Interviewer: What is the most distinctive residue at this site on HPr, the phosphocarrier protein from an unclassified Streptomyces?

Designer: A leucine near the start of a short helix, where several side chains of the starting nanobody converge. Every structure and every effect on binding discussed here is a prediction from computation, with no measurement behind it.

Interviewer: The target sequence is: MPERHATVLCSQGLHARPAAAFARAAAETSHRITVRRTDGNPVSGSSTLMLMSLGLKEGEQVVLASDDETAGPALDHLAALLATELDGQ

The starting nanobody is: EVQLVESGGGLVQPGGSLRLSCAASDYTFSTRDMGWYRQAPGKGREFVAAITPTGRAYYADSVKGRFTISRDNSKNTVYLQMNSLRAEDTAVYYCAADGVGGVLEPYWGQGTQVTVSS

The two are predicted to dock like this:
Amino acid sequence: MPERHATVLCSQGLHARPAAAFARAAAETSHRITVRRTDGNPVSGSSTLMLMSLGLKEGEQVVLASDDETAGPALDHLAALLATELDGQ
Amino acid sequence: EVQLVESGGGLVQPGGSLRLSCAASDYTFSTRDMGWYRQAPGKGREFVAAITPTGRAYYADSVKGRFTISRDNSKNTVYLQMNSLRAEDTAVYYCAADGVGGVLEPYWGQGTQVTVSS
């Protein structure tokens, strides 16, 4: 099960707009993507509501994962998106 | 458009219980993640609980063991059973529904006031 560790760098955290942008990117990969806090339960990476439920603030760590062994490049892309404001485009 | 109407709020003493309901006007209710958030005066909106279409529930640490989220897809309704209420649970409680496909910003209800005071 591929995993990637990432840091949320959205300056106001993963609130509704950045969460929606991330959810769309995750859905577009066609892989099942999950997101969790390092000490938490996973939620769907393609659900804006569930992403917001994590309460992620700037600087907090997350784990991106998939049950698809081929998802490594998608996870890398999604990890890189978390290093942006996500509300730009 | 999804319209969400919360009910069941009120004044209750510490240690008491309330059950919140949220009726949705949406014909695709059974496919949506649903949730409850709350907002105390002067604070931001805080996650309380969420539930998937299949019934998997998630809770904020501050409410685990005291609150239970559930849903009845035949009635397009999500519930929040709140037990062992504390003063710090005082807030306006908002029902939330995920957008279409999960990728849009959530829909929100107007909120229902819960006040826990002796």
């Amino acid at each position: 099960m591929p995993e990637r560790h990432a840091t949320v760098l959205c300056s106001q955290g993963l609130h509704a707009r950045p969460a929606a942008a991330f959810a769309r990117a995750a859905a577009e990969t066609s892989h099942r993507i999950t997101v969790r806090r390092t000490d938490g339960n996973p939620v769907s990476g393609s659900s804006t509501l569930m992403l917001m439920s994590l309460g992620l603030k700037e600087g907090e760590q997350v784990v991106l994962a998939s049950d698809d062994e081929t998802a490594g490049p998608a996870l890398d892309h999604l990890a890189a998106l978390l290093a942006t404001e996500l509300d730009g485009q | 458009e999804v319209q969400l109407v919360e009910s069941g709020g009120g004044l209750v003493q510490p240690g008491g219980s309330l059950r919140l309901s949220c009726a949705a006007s949406d014909y695709t209710f059974s496919t949506r993640d649903m949730g409850w958030y709350r907002q105390a005066p002067g604070k931001g909106r805080e996650f309380v609980a969420a539930i998937t279409p299949t019934g998997r529930a998630y809770y904020a640490d501050s409410v685990k063991g005291r609150f239970t989220i559930s849903r009845d897809n035949s009635k397009n309704t999500v519930y929040l059973q709140m037990n062992s209420l504390r003063a710090e649970d005082t807030a306006v409680y908002y029902c939330a529904a995920d957008g279409v496909g999960g990728v849009l910003e959530p829909y929100w209800g107007q909120g229902t006031q819960v006040t826990v005071s002796s």

Numbering straight along each chain, without an antibody scheme, how do they meet?

Designer: That leucine is the target's Leu49, in a helical stretch with Thr48, Met50, Met52 and Ser53. The binder covers it with its CDR loops and with framework residues Tyr37, Phe47 and Trp108. Binder Asp33 and Asp98 hydrogen-bond to target Ser47 just before the helix, and CDR3 reaches another target helix carrying Ala20, Ala23, Arg24 and Ala27.

Interviewer: The first design makes the substitution Gly35→Ala in the binder's CDR1. What happens?

Designer: Predicted binding is about the same. Gly35 only grazes target Leu49, and the added methyl rests against it, but binder Tyr37 loses its own packing there. One contact may simply replace another. The start remains the running best.

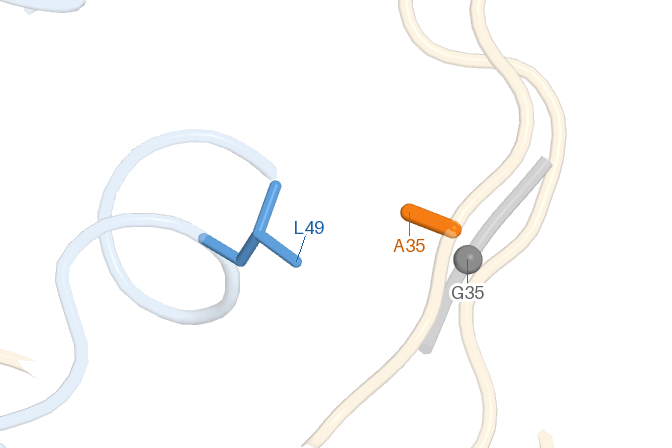
Gly35→Ala beside target Leu49, with the old side chain gray, the new one orange and target residues blue. Throughout, dashed lines are the polar contacts of just the one model drawn; the discussion ignores those that don't recur across predictions.

Interviewer: What about Gly35→Trp + Tyr58→Val + Val103→Leu, one in each CDR?

Designer: This design is predicted to bind more weakly. It has no reliable placement, so only the old contacts can guide us. Tryptophan may be too large beside target Leu49, and valine cannot make Tyr58's hydrogen bond to the target's Pro42 backbone. Val103's fit against target Ala23 and Arg24 could change too. The effects cannot be separated.

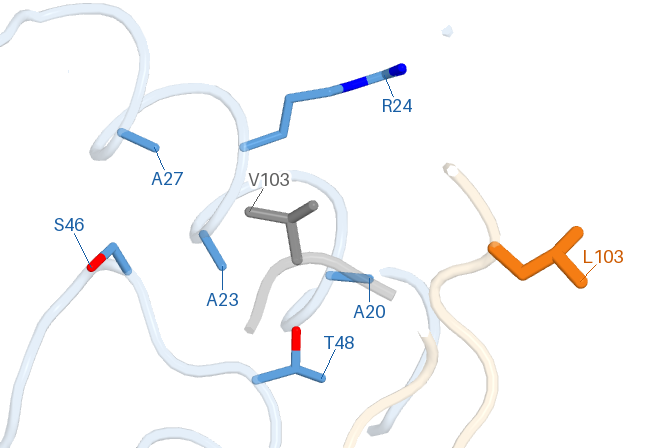
Val103→Leu laid onto the earlier pose, near target Ala23, Arg24 and Thr48.

Interviewer: And Asp33→Val + Gly35→Ile + Glu105→Val?

Designer: Far weaker binding is predicted, and the complex cannot be modelled with confidence. Valine at 33 cannot keep the hydrogen bond to target Ser47, isoleucine may crowd target Leu49, and Glu105, which lay against target Ala16, becomes shorter and uncharged. Any of these could contribute.

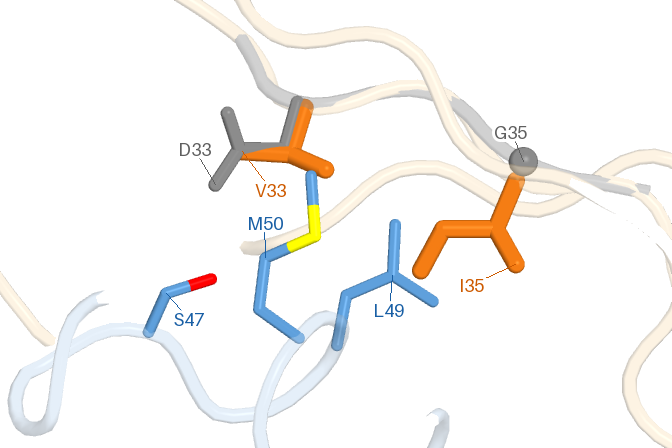
Asp33→Val + Gly35→Ile laid onto the earlier pose, with target Ser47, Leu49 and Met50.

Interviewer: How does Arg56→Gln + Gly102→Arg + Pro106→Gly fare?

Designer: It is expected to bind more weakly, with its position on the target uncertain. Arg56 in CDR2 only brushed target Asn41 and Pro42, so I suspect the CDR3 substitutions more. Gly102 hydrogen-bonded to target Thr48 through its backbone, while Pro106 lay against target Thr48, Leu49 and Met52. Glycine at 106 removes that hydrophobic surface and probably loosens the loop.

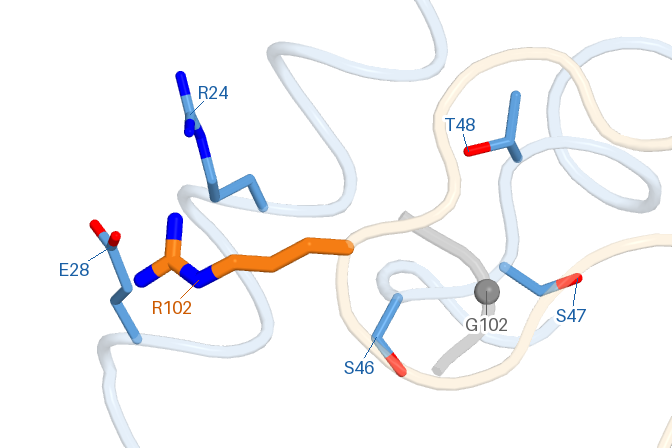
Gly102→Arg laid onto the earlier pose, near target Arg24, Glu28 and Thr48.

Interviewer: What does Thr54→Gly do in CDR2?

Designer: It leaves predicted binding essentially unchanged. Neither residue has a lasting contact with the target. Binder Val103 loses its packing against target Ala23 and Arg24, with no evident cost. The start is still the running best.

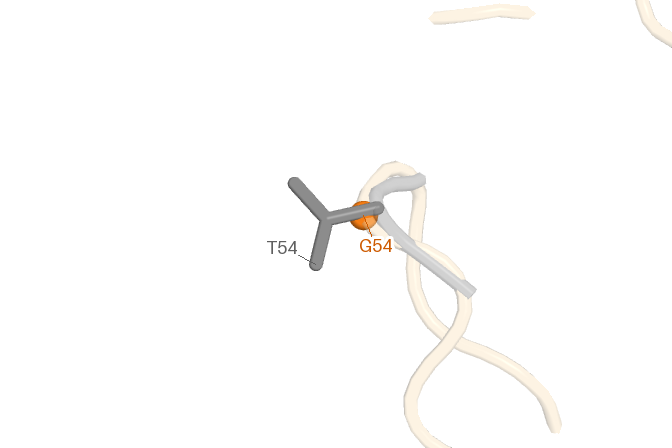
Thr54→Gly with the old binder laid onto the new pose and no target residue close enough to draw.

Interviewer: Next is Gly35→Ala + Asp98→Arg + Gly102→Asn.

Designer: The prediction is much weaker binding, with no trustworthy arrangement of the complex. Ala35 was tolerated alone, which points toward the other substitutions. Asp98 in CDR3 hydrogen-bonded to target Ser47 and the Leu49 backbone, and a long, positive arginine seems ill suited to that spot. Asn102 could also disturb the loop.

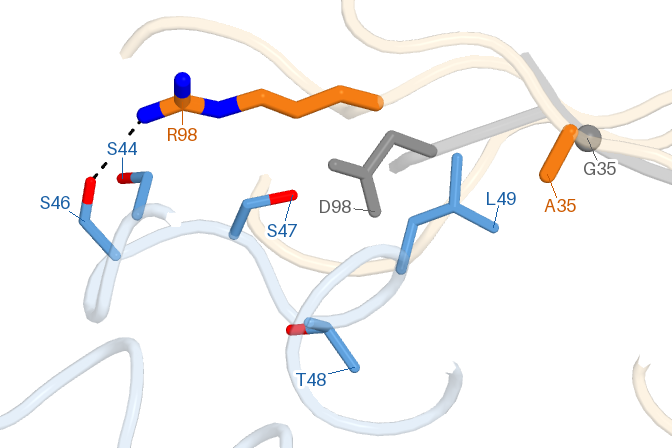
Asp98→Arg + Gly35→Ala near target Ser47, Thr48 and Leu49.

Interviewer: And Val103→Gly by itself?

Designer: It is predicted to bind about as tightly as the running best. Glycine only skims target Ala23, Arg24 and their neighbours, and binder Gly102 loses its hydrogen bonds to target Thr48. Those contacts appear dispensable. The substitution is not kept.

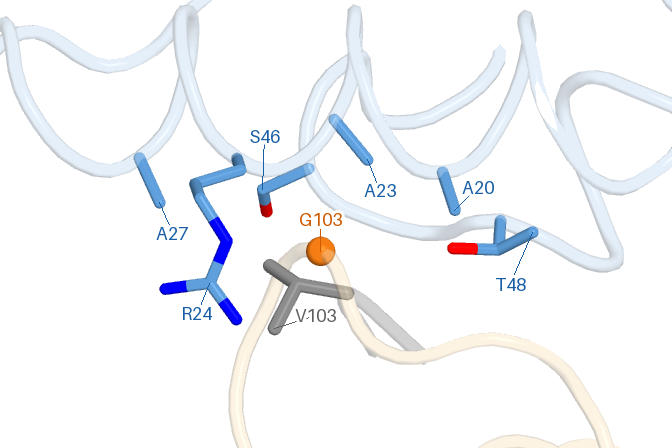
Val103→Gly near target Ala20, Ala23, Arg24 and Thr48.

Interviewer: What comes of Thr31→Leu + Leu104→Phe?

Designer: This design is predicted to bind more tightly and becomes the running best. Position 31 in CDR1 stays clear of the target. In CDR3, Phe104 keeps Leu104's backbone hydrogen bond to target Thr48 and adds ring contacts with target Ala20, Ala23, Arg24 and Ala27. Small alanines and the hydrocarbon stem of an arginine make a plausible bed for a flat ring.

Nearby, binder Ala96 meets target Leu49 and Asp98 bonds to the Thr48 backbone, while Gly102 gives up its bonds to Thr48 and Val103 leaves Ala23. Phe104 is the likelier cause, though the pair is not separated.

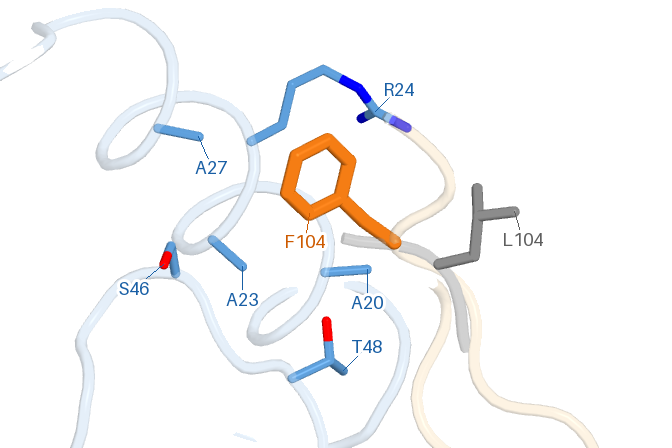
Leu104→Phe with target Ala20, Ala23, Arg24, Ala27 and Thr48.

Interviewer: On that background, what about Tyr58→Arg in CDR2?

Designer: Tighter binding is predicted, so Arg58 joins the running best. In the preceding complex, the tyrosine leans on target Met50. Arginine instead lies along target Val43 and hydrogen-bonds to target Ser53, although binder Tyr37 loses its packing with Leu49. A long stem with a polar tip seems to suit this mixed hydrophobic and polar edge.

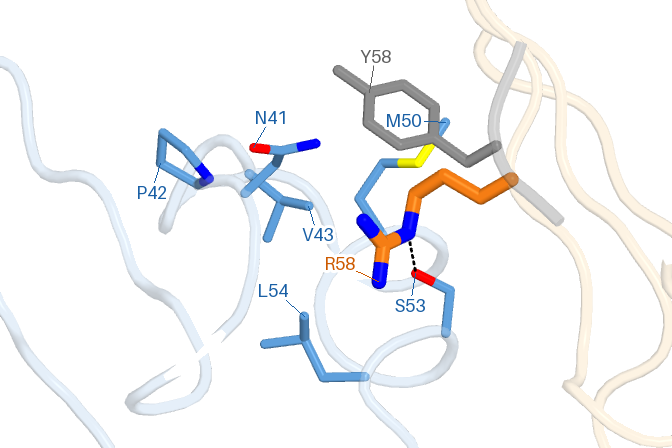
Tyr58→Arg with target Val43, Met50 and Ser53.

Interviewer: Then Gly35→Ala + Val103→Asn?

Designer: There is no appreciable change in predicted binding. Ala35 only grazes target Leu49 here, as glycine does, and neither valine nor asparagine at 103 holds onto the target. Neither substitution is carried forward.

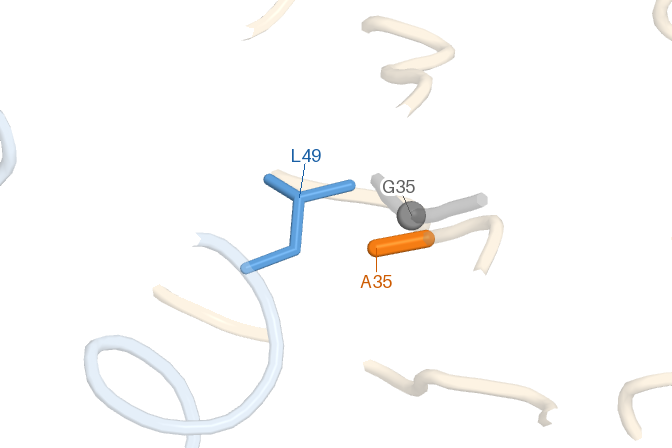
Gly35→Ala beside target Leu49, in the design that also carries Val103→Asn.

Interviewer: And Gly35→Ala alone on this running best?

Designer: Predicted binding stays level. The contact with target Leu49 remains slight, so the methyl seems to fit without adding much. Gly35 stays.

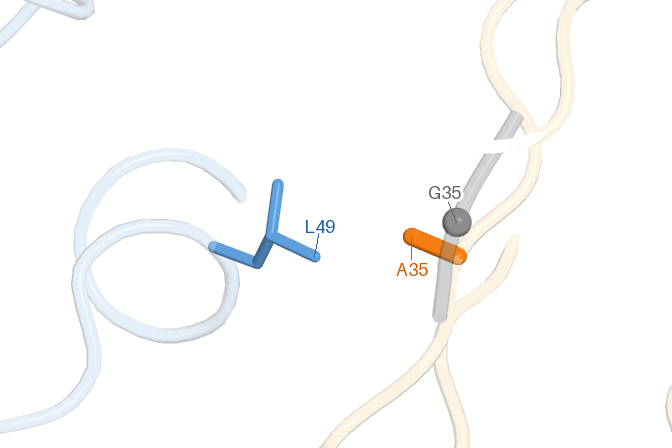
Gly35→Ala as a single substitution beside target Leu49.

Interviewer: What happens with Gly102→Thr + Phe104→Ser?

Designer: The design is predicted to bind more weakly and is set aside. Thr102 gains a backbone hydrogen bond to target Arg24. Ser104 keeps the backbone bond to target Thr48, but of the ring's packing partners it reaches only Ala20. That suggests covering this helix matters more than the added bond, although both substitutions could contribute.

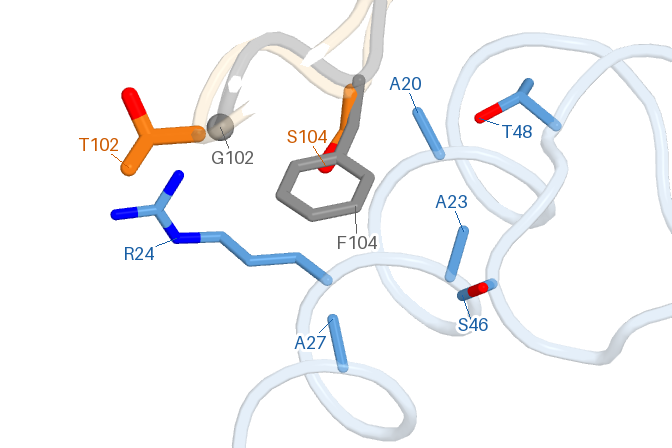
Phe104→Ser + Gly102→Thr with target Ala20, Ala23, Arg24 and Ala27.

Interviewer: How about Ala57→Thr in CDR2?

Designer: It makes little difference to predicted binding. Neither side chain engages the target consistently, and the running best stands.

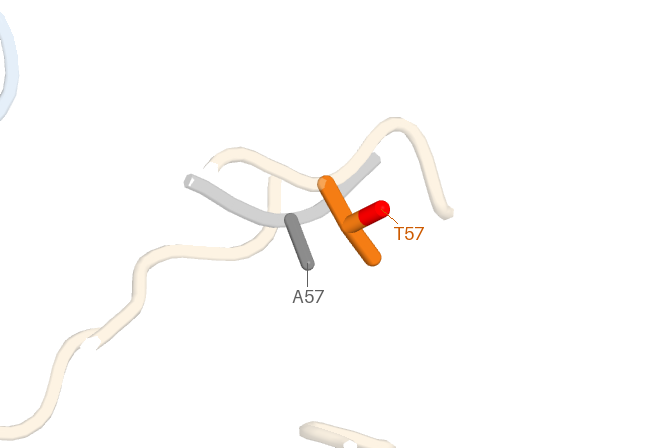
Ala57→Thr, with no target residue near enough to draw.

Interviewer: What does Gly35→Ala + Asp98→Asn + Pro106→Val give?

Designer: A design predicted to bind more tightly, and all three substitutions enter the running best. Ala35 now sits against target Leu49, as does binder Asp33. Asn98 gives up the aspartate's contacts with target Ser47 but keeps the hydrogen bonds to the Thr48 and Leu49 backbone. Val106 covers Thr48 and Leu49 as proline did.

A neutral amide may be cheaper to bury than a charge, and valine may let the loop settle differently. Ala35 alone is neutral, so the gain probably involves the CDR3 substitutions, but I cannot credit either individually.

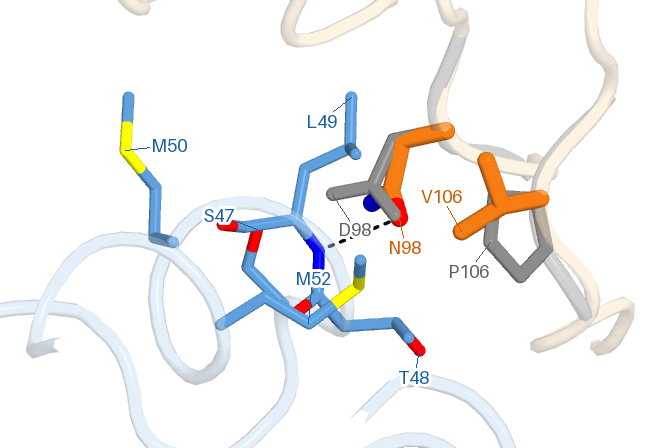
Asp98→Asn + Pro106→Val with target Ser47, Thr48 and Leu49.

Interviewer: And Asn98→Phe?

Designer: Binding is predicted to be far weaker, and no dependable pose emerges. Phenylalanine cannot make the amide's hydrogen bonds to the target's Thr48 and Leu49 backbone, and it is much bulkier. Together with the design containing Arg98, this suggests the position needs a small polar side chain. Asn98 stays.

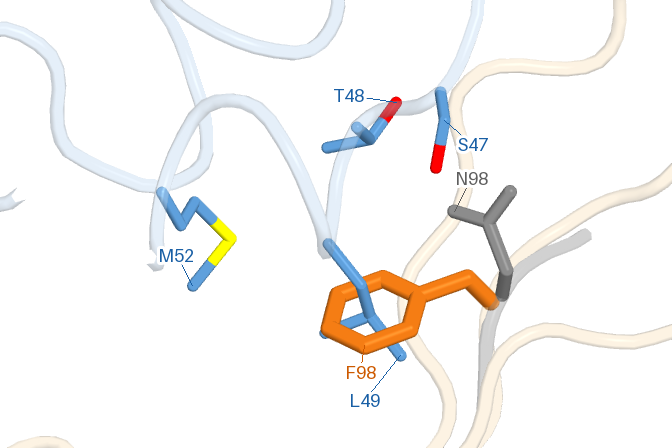
Asn98→Phe laid onto the earlier pose, with target Ser47, Thr48, Leu49 and Met52.

Interviewer: What about Arg56→Lys?

Designer: Predicted binding hardly moves. Arginine's faint contact with target Asn41 and Pro42 disappears with lysine, so it probably contributes little. The running best keeps Arg56.

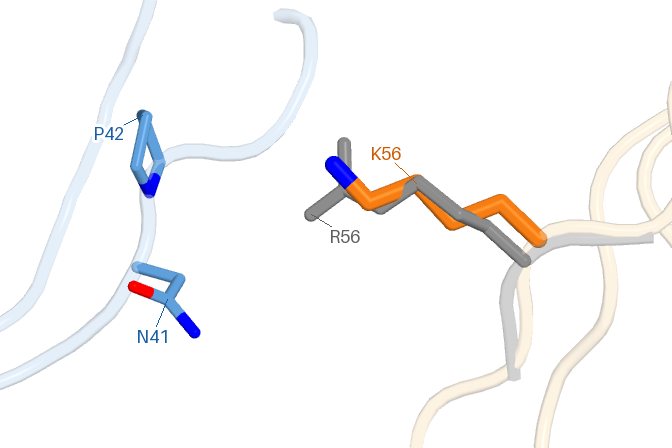
Arg56→Lys near target Asn41 and Pro42.

Interviewer: And Asp33→Val + Phe104→Tyr + Val106→Ile?

Designer: This combination is predicted to bind more weakly. Val33 still touches target Leu49 and Met50 but loses the hydrogen bond to Ser47. Tyr104 and Ile106 keep their predecessors' contacts, while target Met50 gains binder Arg58 as a neighbour and loses Ala50. The missing bond is the clearest suspect, and Val33 also appears in an earlier weaker design, but it is never tested alone.

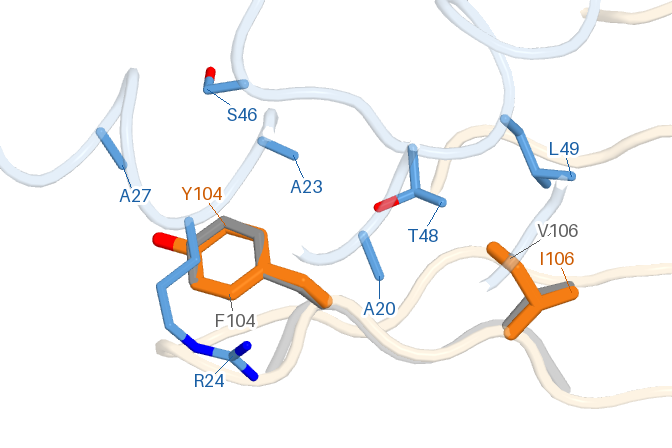
Phe104→Tyr + Val106→Ile with target Ala23, Arg24, Thr48 and Leu49.

Interviewer: Which design is best overall?

Designer: The one carrying Thr31→Leu + Gly35→Ala + Tyr58→Arg + Asp98→Asn + Leu104→Phe + Pro106→Val. It is predicted to bind far more tightly than the start, with moderate confidence in the modelled interface.

Its sequence is: EVQLVESGGGLVQPGGSLRLSCAASDYTFSLRDMAWYRQAPGKGREFVAAITPTGRARYADSVKGRFTISRDNSKNTVYLQMNSLRAEDTAVYYCAANGVGGVFEVYWGQGTQVTVSS

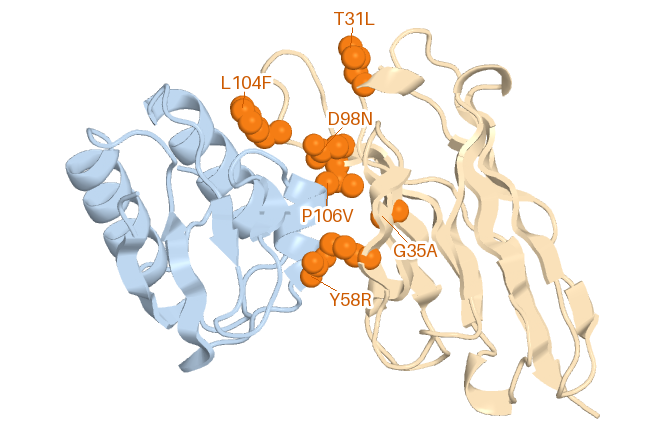
The final complex, with the target pale blue, the binder pale orange and side chains that differ from the start as orange spheres.

Interviewer: So what does this target want from a binder?

Designer: The predictions favor a close fit around target Leu49 from modest side chains, the binder's Ala35, Ala96 and Val106, with framework Tyr37, Phe47 and Trp108 covering target Met52 and Ser53. They favor small polar partners at the start of that helix: Asn98 for the Thr48 and Leu49 backbone, and probably Asp33 for Ser47. They also favor an aromatic ring at 104 across target Ala20, Ala23, Arg24 and Ala27, and arginine at 58 reaching Val43 and Ser53.

Binder positions 54, 56, 57 and 103 seem to matter little. The clearest thing to avoid is a bulky residue at 98. Large side chains at 35, valine at 33, serine at 104 and glycine at 106 also look unfavorable, though that evidence comes only from combined substitutions.